Side-chain changes in a minibinder against the acetolactate synthase 2 regulatory subunit

The target is the acetolactate synthase 2 regulatory subunit from Ectothiorhodospira.

Target sequence: MNPQFQLLARPADGSLERILRTVRSRGFEVRDMHVRLDDDGHRYHVRLKVAGSRDPAMLARQLEKLCDVEHLAALHTAGAADEPANAPRMAAG

Starting binder: PPAAAGSFSLSMLSPAERRELDRLQERMREAIEGGDIELTLRADGVSQRHMIGLFGVAHRMVQRRRPLSDDEVAEVFARQ

The two are predicted to dock like this:
């Protein structure tokens, strides 16, 4: 099983490199990456497929901590893609 | 030591890596004319080190809204 993530990220200098570096540092390998820039030019839509033996939820938490990453959803099954569009704040903020 | 001391040459890329680079350049050219910027990188045949470089190239192309010259690509890879 190869976990997939969809990320919304700022197109800041080095943002994609930082994402890749985080994936590697947590013991995962990048299998595929697809990047689309919004027509407005303000966000990357990143789809990331990885491989590894560790828990992908742990990787997701680390990716969410990157300042470049505004949102992240796991694309484990059909329907997972709905989460990133309207996720409200989860913790007291 | 001669050649490549402190610099990167595109000839250091494997055939698969060069194919991915060429694909990124073609996609960026098309995106400029068509409006949408959509870039894809596959890991098959690409070292993790050079995957970082290709990510950097893709990111830089988006920032510049144009393809990169060979010198610009080499600079991105050299910064890894």
């Amino acid at each position: 099983m190869n976990p997939q993530f969809q990320l919304l990220a700022r197109p800041a200098d080095g943002s994609l490199e930082r994402i890749l570096r985080t994936v590697r540092s947590r013991g995962f390998e990048v299998r595929d990456m697809h990047v689309r820039l919004d027509d407005d030019g303000h966000r990357y839509h990143v789809r990331l497929k990885v491989a590894g033996s560790r828990d992908p939820a742990m990787l997701a938490r680390q990716l969410e901590k990157l300042c470049d990453v505004e949102h992240l959803a796991a694309l484990h099954t059909a329907g997972a893609a709905d989460e990133p569009a309207n996720a409200p704040r989860m913790a007291a903020g | 030591p001669p050649a490549a001391a402190g610099s990167f040459s595109l000839s250091m890329l494997s055939p698969a890596e060069r194919r991915e680079l060429d694909r990124l350049q073609e996609r960026m050219r098309e995106a400029i004319e068509g409006g949408d910027i959509e870039l894809t990188l596959r890991a098959d045949g690409v070292s993790q080190r050079h995957m970082i470089g290709l990510f950097g190239v893709a990111h830089r192309m988006v920032q510049r809204r144009r393809p990169l010259s060979d010198d610009e690509v080499a600079e991105v890879f050299a910064r890894q």

Nothing here rests on measurement; every structure and outcome is a computed prediction.

The first candidate changes the binder's Ala43 to Leu. This loop alanine rests against the target's Arg31, and their backbones share a hydrogen bond. Predicted affinity falls. No reliable bound arrangement emerges, so it is only an inference that leucine is too bulky here.

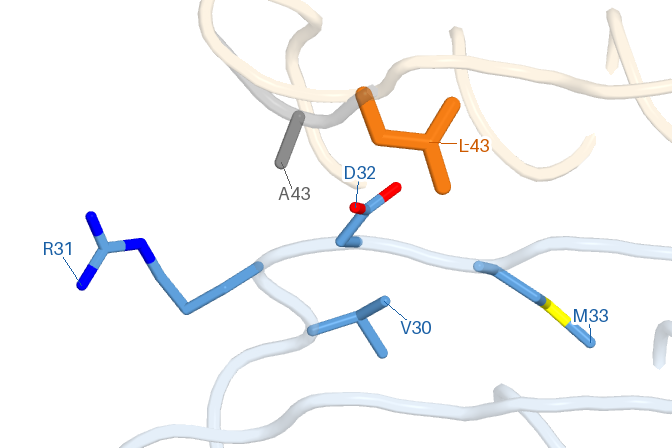
Ala43 to Leu near target Arg31, with the old side chain gray, the new one orange and target residues blue. Here and below, any dashes link polar atoms that lie close in one sampled model; some don't hold up in repeat predictions, and the text doesn't count them.

The next change is Asp36 to Val, in a binder loop where the aspartate lies near another negative charge, the target's Asp39. Computed binding holds level. Valine makes no lasting contact, which suggests that the repulsion it removes costs little.

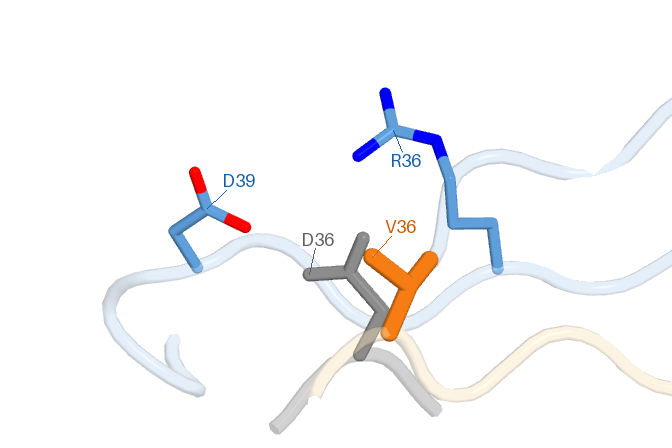
Asp36 to Val, with target Arg36 and Asp39.

In the binder's second helix, His59 to Lys replaces a ring that touches the target's Pro11, Asp13, Leu16 and Tyr44, and hydrogen-bonds to that tyrosine and the target backbone at Ala12 and Gly14. The candidate ranks worse, and the start remains the working design. Its placement is uncertain, but flexible lysine probably cannot reproduce the compact ring's contacts.

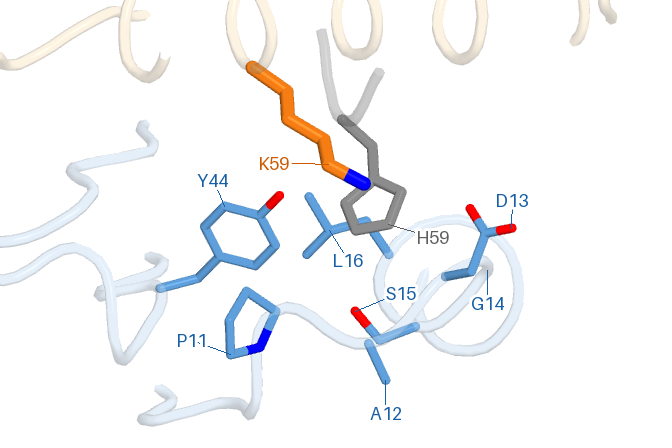
His59 to Lys, with target Pro11 through Leu16 and Tyr44.

Ile37 to Phe alters the binder's strand, where isoleucine leans on the target's Leu37 and pairs with its backbone. Predicted affinity rises sharply, and this becomes the working design. Phenylalanine keeps the backbone bond. Elsewhere, binder Phe55 reaches target Val35, and binder His59 bonds to target Asp13 while losing target Gly14 and Leu16. Local contacts do not explain the gain; the interface may settle differently as a whole.

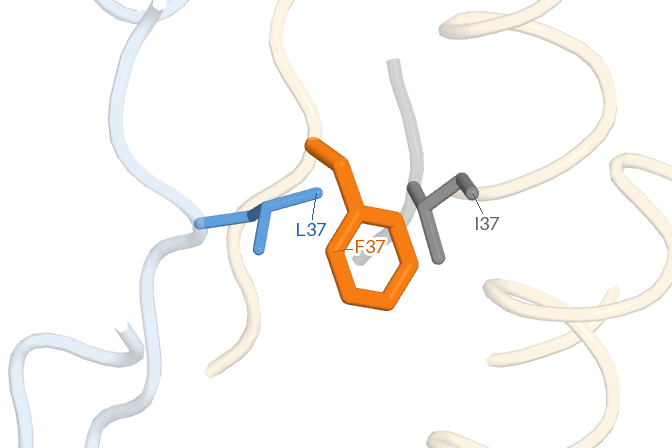
Ile37 to Phe, with target Leu37.

Phe55 to Ala removes a ring from the second helix that lies among the target's Leu16, Leu20, Met33 and Val35. The result is a far better predicted binder and is carried forward. Alanine touches only target Leu16. A hydrophobic patch need not have room for a large side chain, and the ring may have kept the helix from seating well.

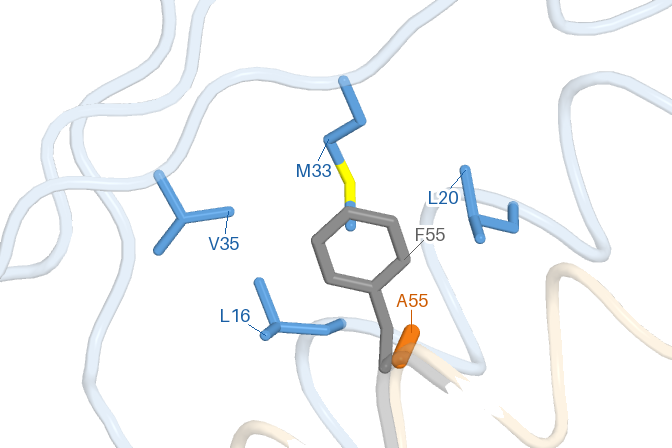
Phe55 to Ala, with target Leu16, Leu20, Met33 and Val35.

Two strand changes come together, Phe37 to Leu and Leu41 to Lys. In the working design these positions touch the target's Leu37 and Met33, respectively, and bond to their backbones. Computed binding goes down steeply. The new leucine pairs with target Val35 instead, while lysine only grazes target Arg31 and Asp32. The strand seems to slip out of register, though neither change can be blamed alone.

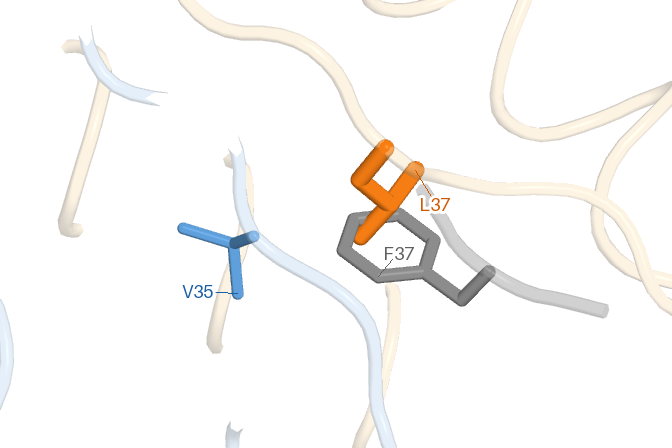
Phe37 to Leu beside target Val35, with the old binder overlaid on the new pose.

Arg60 to Glu and Val62 to Leu both lie in the second helix. The arginine has no regular partner, and the valine touches the target's Tyr44. Predicted affinity is higher, so both enter the working design. Leucine spans target Val35 and Tyr44, and binder Gln63 gains a hydrogen bond to that tyrosine. Glutamate sits near the like charge of target Asp13, making fuller hydrophobic packing the likelier benefit, although this pair cannot establish it.

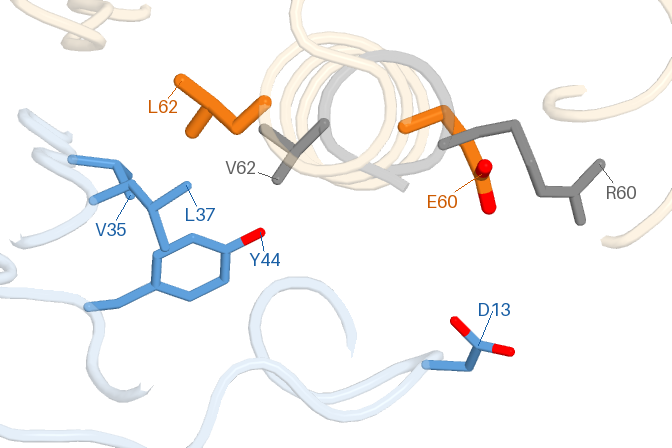
Val62 to Leu and Arg60 to Glu, with target Asp13, Val35 and Tyr44.

Another candidate combines Arg49 to Glu with Gln80 to Asn. The helical arginine brushes the target's Arg24, and the terminal glutamine hydrogen-bonds to target Glu17 and Arg21. It ranks about the same and is set aside. Asparagine keeps only the bond to target Arg21, and glutamate apparently stays too peripheral to profit from its opposite charge.

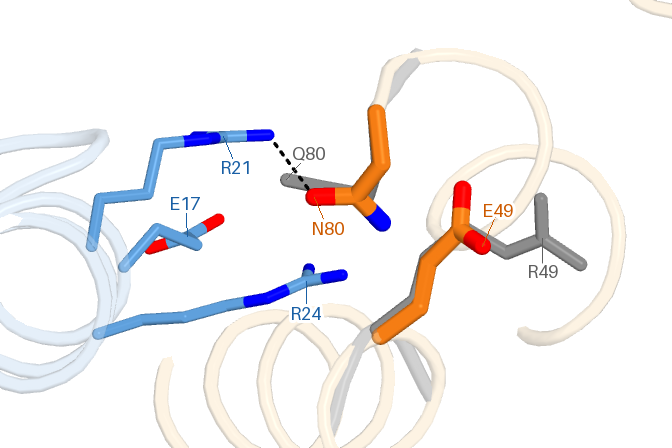
Gln80 to Asn and Arg49 to Glu, with target Glu17, Arg21 and Arg24.

Arg42 to Ser shortens a strand residue that skims the target's Arg31 and Asp32. Predicted affinity hardly moves. Serine's contact is just as faint, so this side chain probably contributes little.

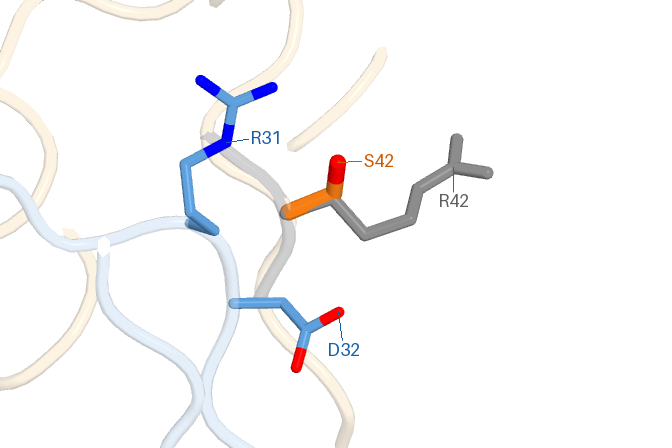
Arg42 to Ser, with target Arg31 and Asp32.

Glu60 to Arg restores the starting residue in place of the acid near the target's Asp13. Computed binding is essentially unchanged, and the working design keeps Glu60. Arginine again finds no stable partner. This reversal points to binder Leu62 as the source of the earlier gain.

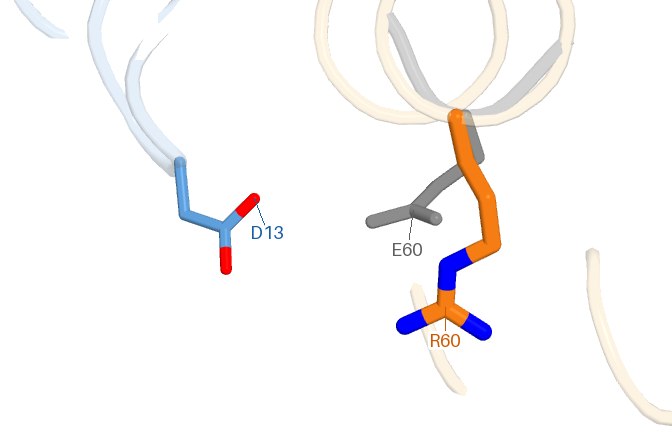
Glu60 to Arg, with target Asp13.

Ile52 to Glu puts a charge where the second helix lies against the target's Glu17 and Arg21. The ranking stays much the same. Glutamate still touches target Arg21 and forms a salt bridge with target Arg24, an attraction perhaps offset by the cost of shedding water.

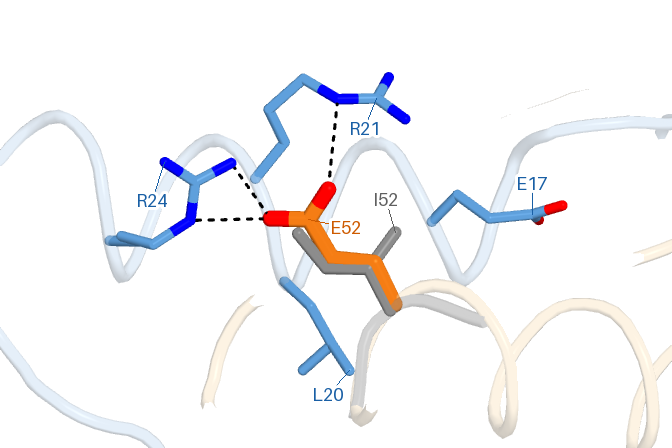
Ile52 to Glu, with target Glu17, Arg21 and Arg24.

Leu39 to Asp comes with Gly56 to Gln. The strand leucine pairs with the backbone of the target's Val35, while the helical glycine scarcely meets target Glu17. This is a much poorer predicted binder. Aspartate keeps the backbone bond and glutamine bonds to target Asp13, but binder Phe37 loses its pairing and binder Ala55 its packing. Aspartate, charged and poorly suited to strands, is a plausible cause, though it is not tested alone.

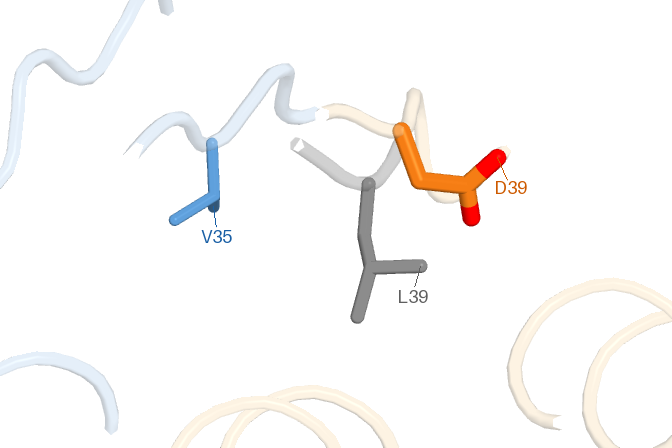
Leu39 to Asp, with target Val35.

Arg65 to Gly removes a loop side chain at the fringe of the target's Leu37, Asp39 and Gly41. Predicted affinity is similar. Glycine makes no persistent contact, so those light touches appear dispensable.

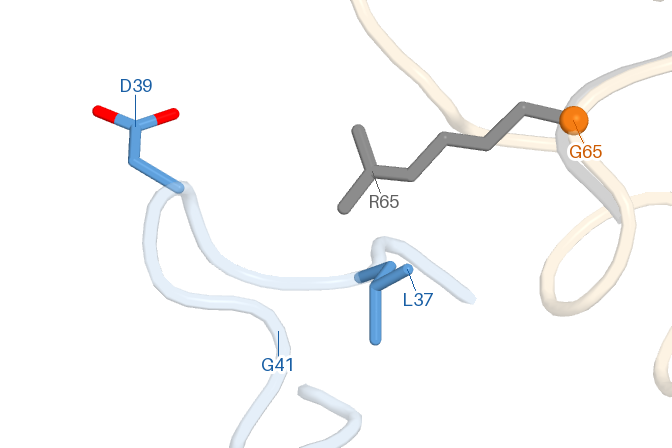
Arg65 to Gly, with target Leu37, Asp39 and Gly41.

Ile52 to Tyr is paired with His59 to Asn. Isoleucine meets the target's Glu17 and Arg21; histidine touches target Pro11 and hydrogen-bonds to target Asp13 and Tyr44. The candidate ranks level with the working design. Tyrosine lies on target Leu20 and Arg21, and asparagine bonds to target Glu17, Tyr44 and the Ala12 backbone. Unlike lysine, a compact amide may be able to rebuild the polar network.

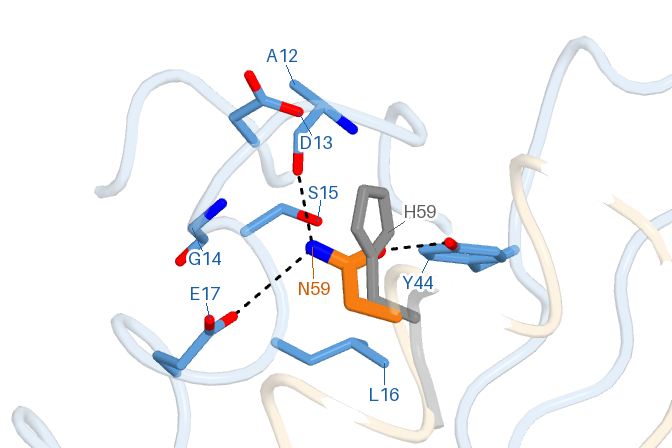
His59 to Asn, with target Ala12 through Glu17 and Tyr44.

Next come Arg42 to Asn and Gln48 to Trp. Arginine grazes the target's Arg31 and Asp32, while the helical glutamine touches target Glu29 and Val30, bonding to the latter's backbone. Computed binding shows little difference. Asparagine remains marginal, and tryptophan lies against target Leu20, Arg21 and Arg24, seemingly an even exchange of contacts.

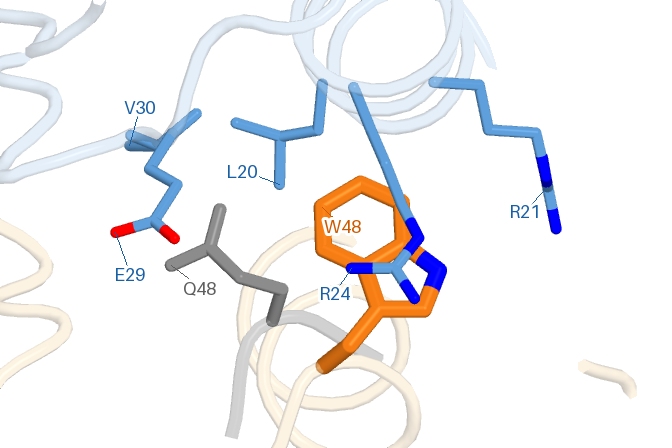
Gln48 to Trp, with target Leu20, Arg21, Arg24, Glu29 and Val30.

Gln48 to His and Gly56 to Arg replace the glutamine on the target's Glu29 and Val30 and the glycine near target Glu17. Predicted affinity stays about where it was. Histidine touches target Arg24. Arginine forms a salt bridge with target Glu17 but also approaches target Arg21, so attraction and repulsion may cancel.

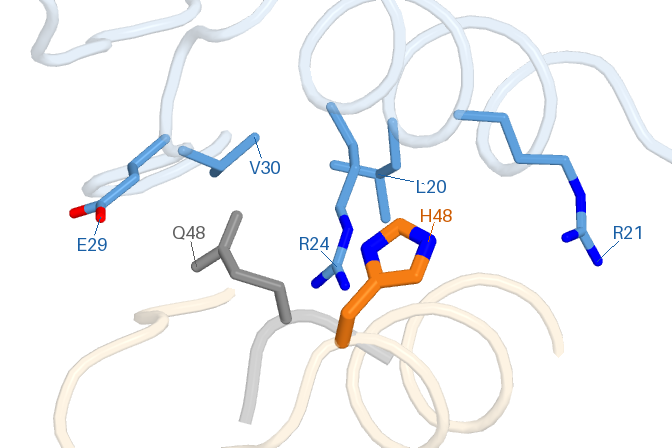
Gln48 to His, with target Arg24, Glu29 and Val30.

Leu41 to Phe enlarges the strand residue that pairs with the backbone of the target's Met33. It ranks no differently to speak of. The backbone bond survives and the ring rests on the methionine, suggesting that extra hydrophobic bulk fits here without adding much.

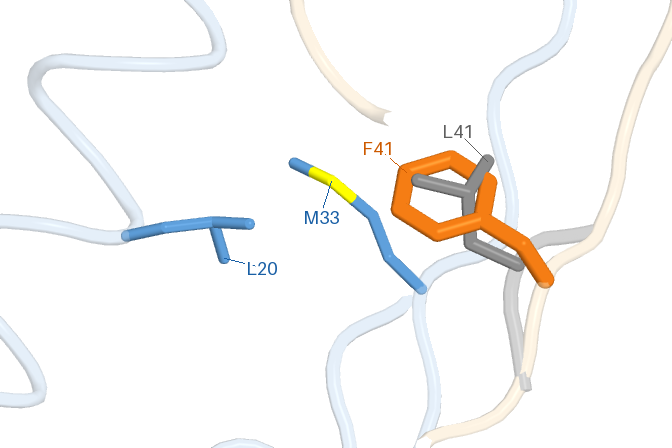
Leu41 to Phe beside target Leu20 and Met33, with the old binder overlaid on the new pose.

Gly56 to His adds a side chain where the helix only just reaches the target's Glu17. Computed binding remains level. Histidine touches and hydrogen-bonds to that glutamate, while binder Gln48 leaves target Glu29 and Val30 for target Arg24. This tolerance at position 56 strengthens the suspicion that binder Asp39 caused the earlier loss.

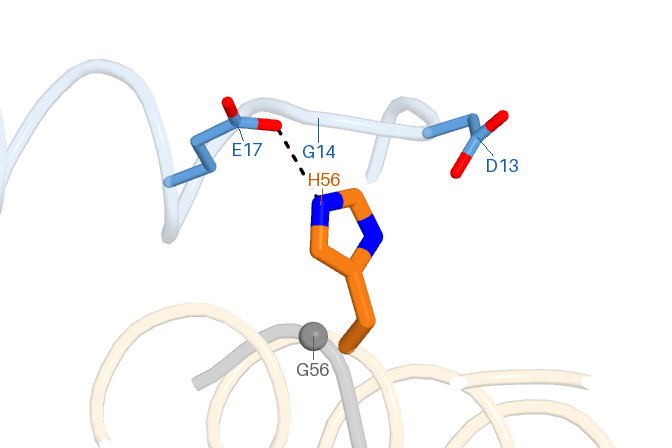
Gly56 to His, with target Asp13, Gly14 and Glu17.

Ala55 to Phe is combined with Gln63 to Ile. Alanine sits against the target's Leu16 and Leu20, and glutamine hydrogen-bonds to target Tyr44. Predicted affinity is far lower. The ring reaches target Leu20 and Met33, isoleucine cannot supply the hydrogen bond, and binder Gln48, Ile52 and His59 lose some packing. Crowding by the ring would fit the earlier result at position 55, although the lost bond may contribute.

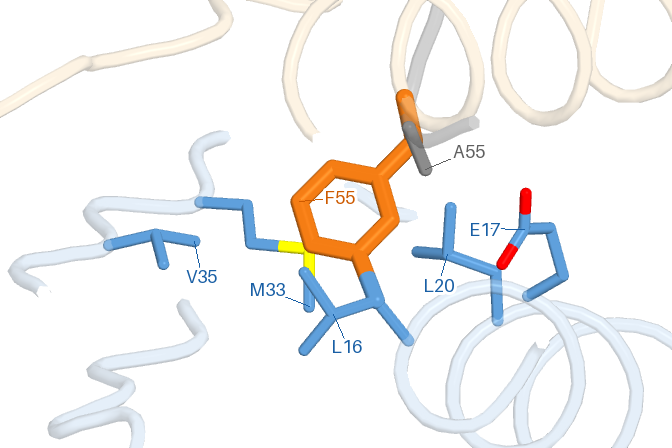
Ala55 to Phe, with target Leu16, Leu20 and Met33.

The best design overall carries Ile37 to Phe, Phe55 to Ala, Arg60 to Glu and Val62 to Leu, and it ranks far better than the start.

Final binder: PPAAAGSFSLSMLSPAERRELDRLQERMREAIEGGDFELTLRADGVSQRHMIGLAGVAHEMLQRRRPLSDDEVAEVFARQ

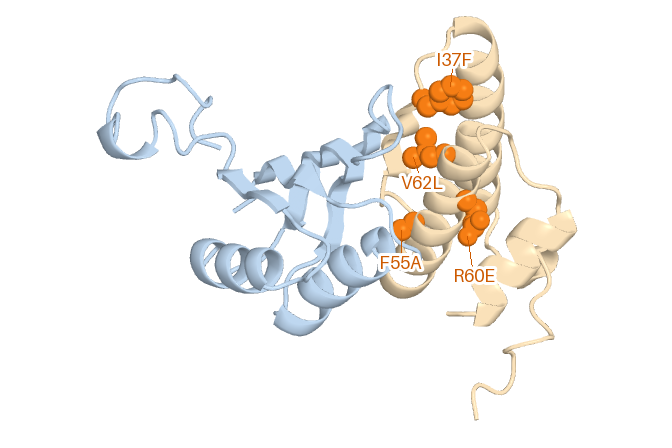
The final complex, with the target pale blue, the binder pale orange and side chains that differ from the start as orange spheres.

The predictions favor a binder whose backbone at positions 37, 39, 41 and 43 pairs with the target's Leu37, Val35, Met33 and Arg31. Along this stretch of the binder they favor phenylalanine at 37, hydrophobic residues at 39 and 41, and alanine over leucine at 43. On the binder's helix, they favor a small residue at 55 facing target Leu16 and Leu20, a compact hydrogen-bonding residue at 59, and leucine at 62 against target Val35 and Tyr44, with binder Gln63 worth retaining.

They argue against phenylalanine at binder position 55, lysine at 59 and, on the evidence of paired changes only, charges at 39 or 41. Binder positions 36, 42, 48, 49, 52, 56, 60, 65 and 80 tolerate some variation, but even new salt bridges from 52 or 56 come with no clear gain in predicted affinity.